The chagasin domain-containing protein (proteinase inhibitor family I42) from Rhodocyclales presents a chemically mixed site, where strands and loops expose tryptophan, proline and valine among hydroxyls, charges and bare backbone. A binder has to cover the nonpolar patches without leaving the polar groups between them unpaired. The design here is a 75-residue minibinder with two helices. Every structure and effect comes from a model that predicts the complex and rates its interface; nothing is measured.

Target sequence: MAMKRWFVVLGLASLLNGCAPSLFPVEMPVTASLSDSGGTASLIPYQPLVVRLPTNPSTGYVWSYTVTGDDVLRLDTVTGEAPAPDGMVGVPGLEVWSFRAQGTGRAVLTYIYARPWEKNTLPAKIFTLTVVVSPAR

Starting binder: NNQELLEELEEFFQKMMKMMHRIEERFMKRMRKLGKSKKQKKLMSKVQFFFQMMMRMMWNMMQGFMEYMREQQQQ

Folding the sequences together gives this model.
């Protein structure tokens, strides 16, 4: 009698209940990069927000985020590539965080770049973005 | 006491994440020595990004759980 061991990995697979097509036109994404830190993004409902952050996972640093304020953002995907290992000089990897506006209101998106096991250290990088979602007119 | 238990739990999470990073780092170093082609090197970059996403997800979950536990202690 063979015993099977299953390792359950808690991964957030987006279960898309793909029902109706969007009732709104797809707006151009609002994009932000690290240099936009401290700024404000103005969205309408269902408009995408794309945050692009540099990354080098071999160092153990990880981007972690929080959202405070109104519930106006939904995370759709995180994609990216680590730096190429083949000797190309100075090209960091890139994380691409795709959010979608929902509802209306104001929130603050905060990212820190830190190692999870290092206590009482300053983050190596910080990114903040105020997000205002206003009704379409 | 509850404070000591929460400190031990948080320390356990941190040690686990550090160990996972070390294991990942050693694995990636070995795989880079084995993979020579441009296609193989590109595949390794995707694997490394997958490990980073796993690490981030675990860290977010553990931070959220520790916050929840601290709030329960204060109620």
């Amino acid at each position: 009698m063979a015993m099977k061991r299953w390792f359950v990995v808690l991964g957030l697979a987006s279960l898309l209940n793909g029902c109706a097509p969007s009732l709104f036109p797809v707006e151009m994404p609002v994009t932000a990069s690290l240099s936009d830190s401290g700024g404000t993004a103005s969205l309408i409902p269902y408009q995408p927000l794309v945050v692009r952050l540099p990354t080098n996972p071999s160092t153990g640093y990880v981007w972690s985020y929080t959202v405070t304020g109104d519930d106006v953002l939904r995370l759709d995907t995180v994609t990216g590539e680590a730096p190429a290992p083949d000797g190309m000089v100075g090209v960091p990897g890139l994380e691409v965080w795709s959010f979608r506006a929902q509802g209306t209101g104001r929130a603050v998106l905060t990212y820190i770049y830190a190692r999870p096991w290092e206590k009482n250290t300053l983050p190596a990088k910080i990114f903040t973005l105020t997000v205002v979602v206003s009704p379409a007119r | 006491n509850n404070q000591e238990l929460l400190e031990e739990l948080e320390e356990f999470f941190q040690k686990m994440m550090k160990m996972m990073h070390r294991i990942e780092e050693r694995f990636m170093k070995r795989m880079r020595k084995l993979g020579k082609s441009k296609k193989q090197k590109k595949l390794m970059s995707k694997v490394q990004f997958f490990f980073q996403m796993m690490m981030r997800m675990m860290w977010n979950m553990m931070q959220g759980f520790m916050e929840y536990m601290r709030e329960q202690q204060q109620q």

At the start, Q14, M17, K18 and H21 of the binder's first helix gather around the target loop bearing P116 and W117. The second helix lays F49, Q52, R56, W59 and N60 against the target's strands. Each trial is compared with the baseline, the best design up to that point.

Trial 1, M17→Y + K18→M + F49→L, is predicted to improve binding. Y17 keeps methionine's contact with target P116 and adds V62 and W117, while M18 replaces a charged side chain against target W117 with a nonpolar one. L49 rests on target G80 and E81, where phenylalanine covered T79, G80 and E95. The whole pose also shifts, and no single replacement can take the credit. All three enter the baseline.

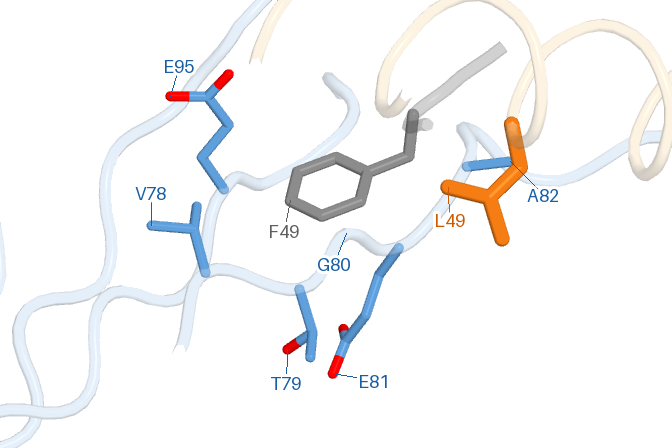
F49→L near target G80, E81 and E95, with the old side chain gray, the new one orange and target residues blue. Each close-up shows one of several predicted models, with close polar atoms joined by dashes; the discussion ignores those that don't recur across predictions.

In trial 2, S45→T, computed binding goes down sharply. The serine, on the second helix, only grazes target A82 and P83, yet with threonine the binder cannot be placed reliably. Threonine's branching may suit the helix poorly, but so light a contact does not explain the loss.

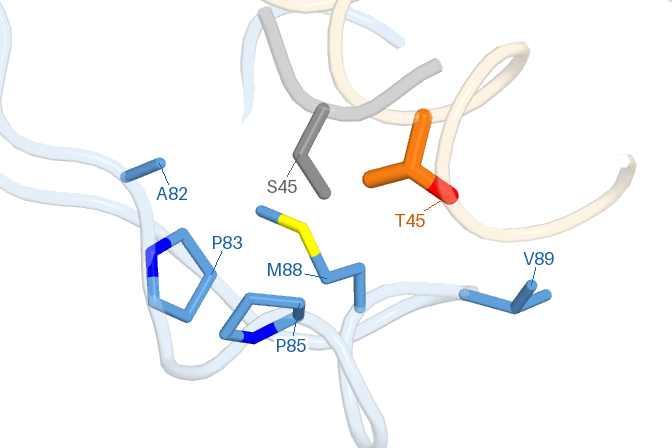
S45→T beside target A82, P83 and P85.

Trial 3, L49→M, is computed to be strongly unfavorable. Leucine lies against target G80 and E81, whereas methionine leaves the complex without a dependable arrangement. Both are nonpolar, so shape or flexibility probably matters here.

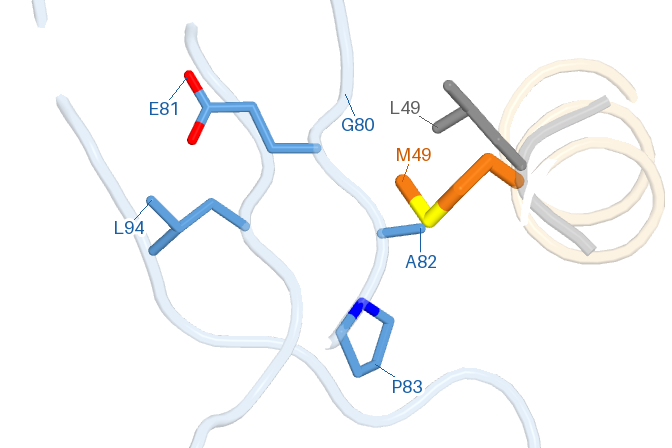
L49→M laid onto the baseline pose, near target G80, E81 and A82.

Trial 4, E25→Q + Q52→F + E71→K, is predicted to impair binding severely. Q25 stays against target S58, and K71 loses a faint touch on target M1. F52 keeps target P57 and adds T55 and E95, but cannot make glutamine's hydrogen bond to the target L94 backbone. Binder H21 also leaves target S58. Losing the polar group at 52 is a plausible cause, though it is not tested alone.

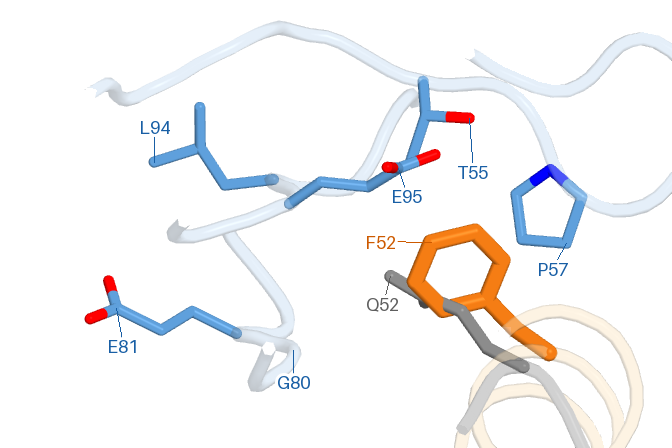
Q52→F among target T55, P57, L94 and E95.

With M18→F + K41→F + F65→L in trial 5, computed binding goes far down. In the baseline, M18 leans on target W117, while K41 and F65 make no lasting target contact. The variant has no trustworthy pose, so crowding at the interface cannot be told apart from a disturbance of the binder's own helices.

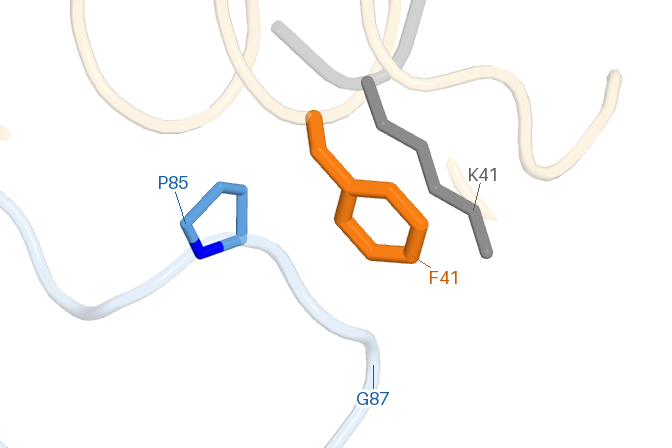
K41→F with target P85 and G87.

Trial 6, W59→M, is computed to be unfavorable. Methionine still reaches target V62 and P116, but lacks tryptophan's hydrogen bond to target S64. The broad indole ring probably also covers this nonpolar patch more fully than a thin chain can.

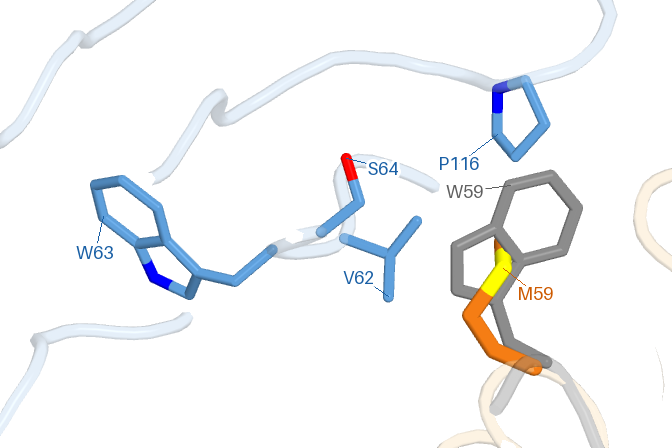
W59→M next to target V62, S64 and P116.

Trial 7, L49→W, is predicted to impair binding greatly. Leucine's fit against target G80 and E81 gives way to an uncertain placement of the binder. Tryptophan may be too bulky for a spot so close to the target backbone.

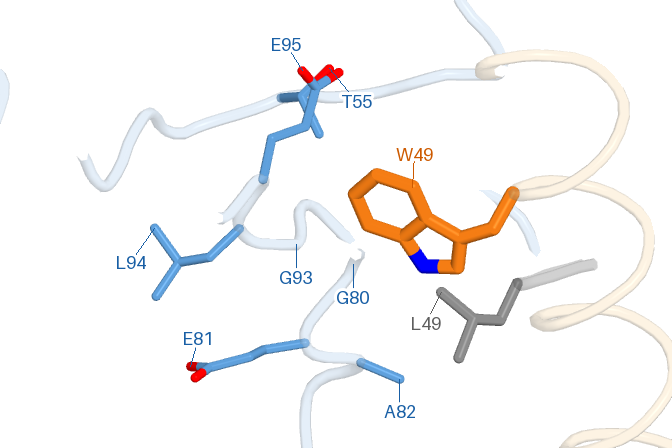
L49→W near target G80, E81, A82 and G93.

In trial 8, R56→T, computed binding goes up. Arginine forms a salt bridge with target E95, bonds to the W63 backbone and touches V78 and W97. Threonine hydrogen-bonds to target E95 instead and sits against V62 and W97. Elsewhere, binder E24 and Q48 gain hydrogen bonds to target S58, while binder Q52 and W59 lose theirs to target L94 and S64. The shorter side chain may let the helices settle more comfortably while still pairing with the acid. T56 joins the baseline.

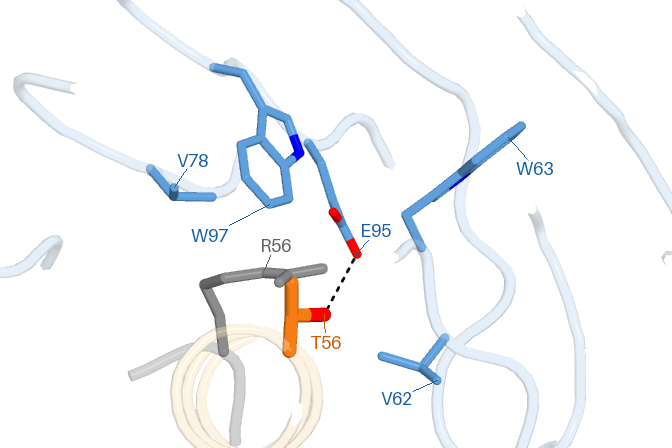
R56→T among target V62, W63, E95 and W97.

Trial 9, L49→H, is computed to be highly unfavorable. Leucine now spans target G80, E81 and A82, and histidine yields no convincing complex. A polar ring may be poorly compensated for shedding its water here.

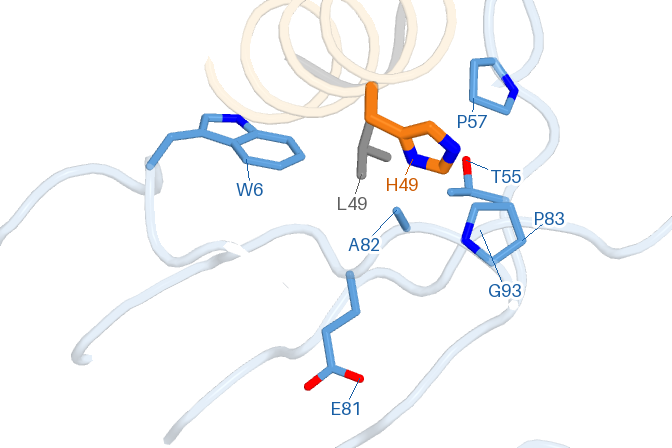
L49→H laid onto the baseline pose, near target E81, A82 and P83.

Trial 10, L49→F, leaves computed binding about level. Phenylalanine keeps leucine's contacts and extends to target P83 and G93, and binder Q52 gains a hydrogen bond to target T55. The added contacts bring no clear benefit, so L49 stays.

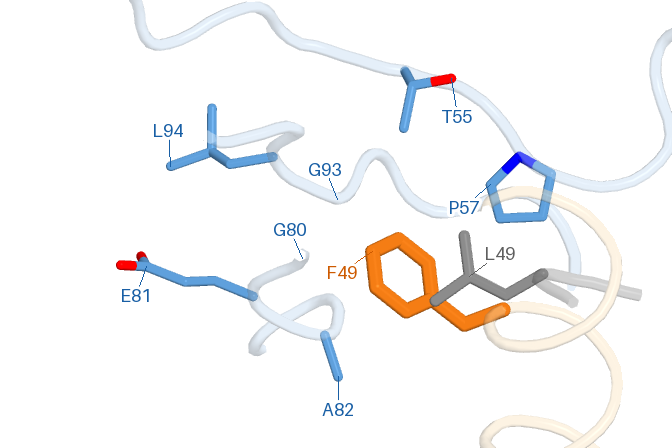
L49→F with target T55, G80, E81, A82 and G93.

Trial 11, N60→S, is predicted to impair binding. Asparagine hydrogen-bonds to the backbone of target W63 and Y65 and lies against S64, whereas serine merely brushes target W97. Serine is probably too short to replace an amide that can both donate and accept bonds along the strand.

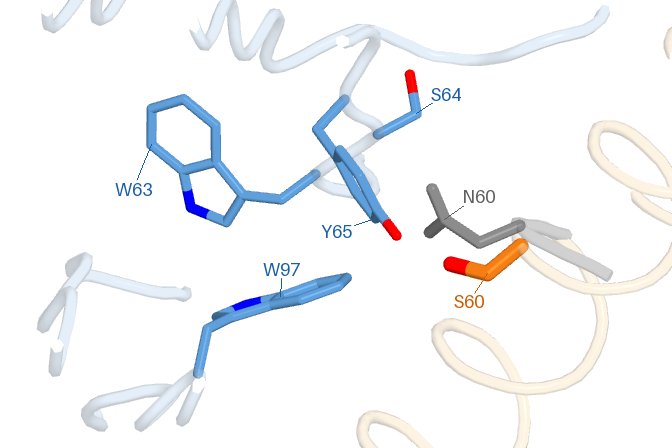
N60→S beside target W63, S64, Y65 and W97.

In trial 12, Y17→F, predicted binding is essentially unchanged. The ring stays on target P116 and W117, although both it and binder T56 lose target V62. Binder Q14 picks up target W117, and binder Q52 bonds to target T55. The hydroxyl appears dispensable, and the baseline is kept.

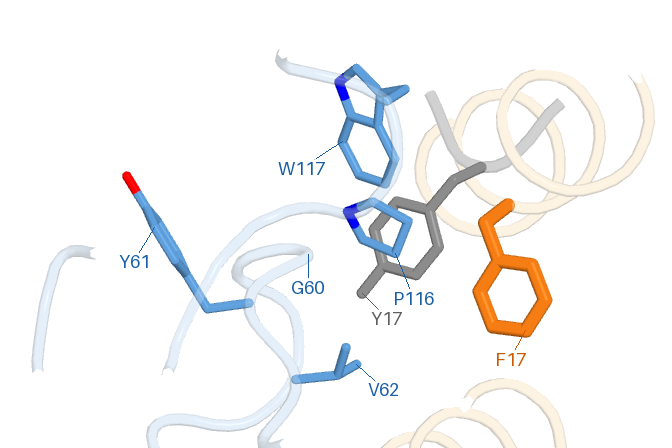
Y17→F near target V62, P116 and W117.

Trial 13, H21→F, is computed to be about neutral. Phenylalanine covers target T59, G60 and W117 as histidine does and adds S58, but gives up the hydrogen bond to the G60 backbone. A flat ring may be the main requirement here. H21 remains.

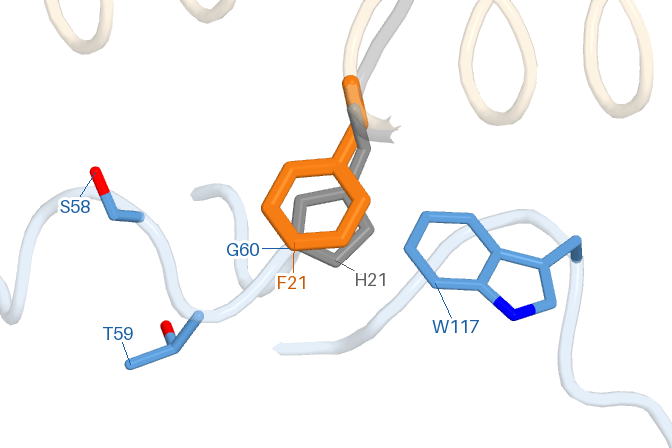
H21→F against target S58, T59, G60 and W117.

Trial 14, Y17→M, is predicted to improve binding. The restored methionine holds target P116 and W117 while letting go of V62. The surrounding changes match those seen with F17, plus a hydrogen bond from binder Q14 to the target P116 backbone. A flexible chain may fit this loop better than either ring, which suggests that tyrosine is not the source of the gain in trial 1. M17 is carried forward.

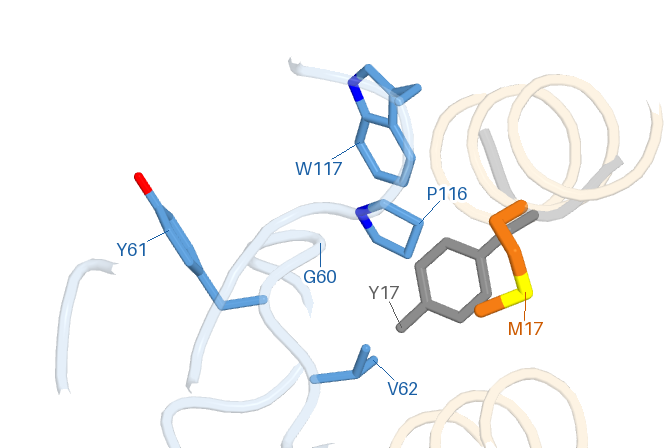
Y17→M near target V62, P116 and W117.

With Q14→L in trial 15, computed binding holds roughly steady. Leucine touches target P116 but loses the backbone hydrogen bond and the W117 contact, and binder M17 slips off P116. That bond is therefore unlikely to explain the preceding gain by itself. Q14 is retained.

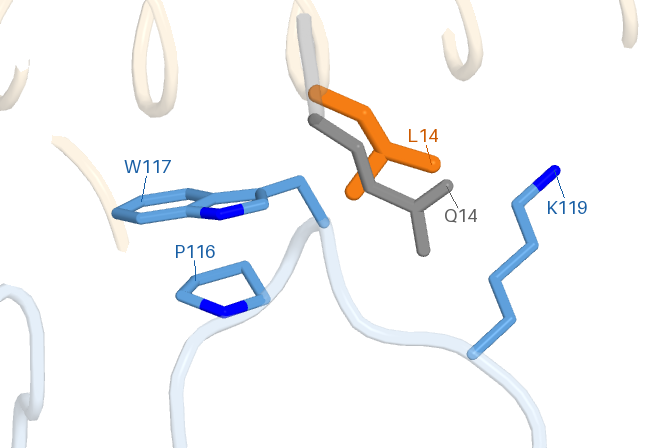
Q14→L beside target P116, W117 and K119.

Trial 16, M53→F + T56→R + G64→K, is computed to be unfavorable. M53 lies across target V78, T79, G80 and E95, whereas F53 finds no stable contact. R56 restores the salt bridge with target E95, and K64 newly reaches target Y65, but binder L49 and Q52 lose target G80 and P57, respectively. The result agrees with the earlier preference for T56, though the lost packing at 53 could matter as much.

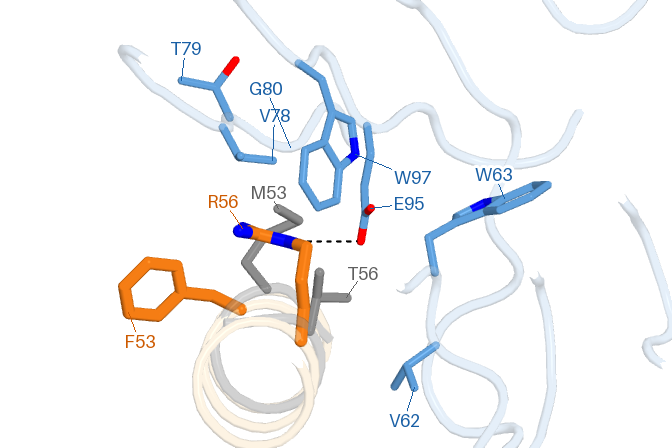
T56→R + M53→F among target V78, T79, G80, E95 and W97.

The best design is the baseline from trial 14. It carries K18→M + F49→L + R56→T and is predicted to bind far better than the start, with a confidently modelled interface.

Final binder: NNQELLEELEEFFQKMMMMMHRIEERFMKRMRKLGKSKKQKKLMSKVQLFFQMMMTMMWNMMQGFMEYMREQQQQ

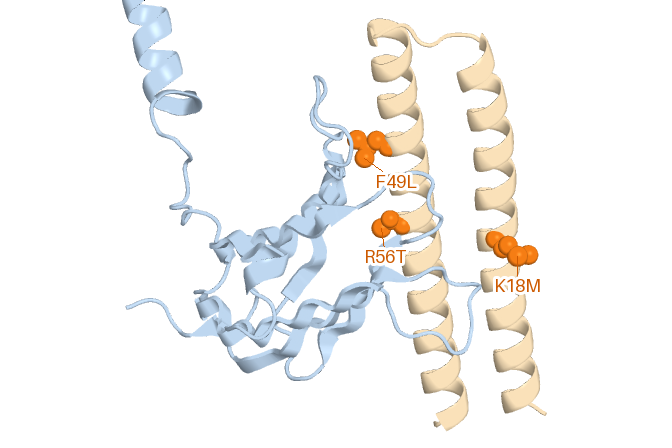
The final complex, with the target pale blue, the binder pale orange and side chains that differ from the start as orange spheres.

On the binder's first helix, the predictions favor covering target P116 and W117, with methionine preferred to an aromatic ring at 17. M18 contributes to that cover, although its effect is never isolated. Position 21 accepts histidine or phenylalanine, and 14 accepts glutamine or leucine.

The second helix appears more demanding. The predictions favor leucine or phenylalanine at 49 over target G80 to A82, threonine at 56 paired with target E95, tryptophan at 59 over target V62 and P116, and asparagine at 60 bonded to the target backbone. Glutamine at 52 and methionine at 53 look worth keeping, on the weaker evidence of combined replacements. The predictions argue against methionine, tryptophan or histidine at 49, threonine at 45, arginine at 56 despite its salt bridge, and the smaller side chains tried at 59 and 60.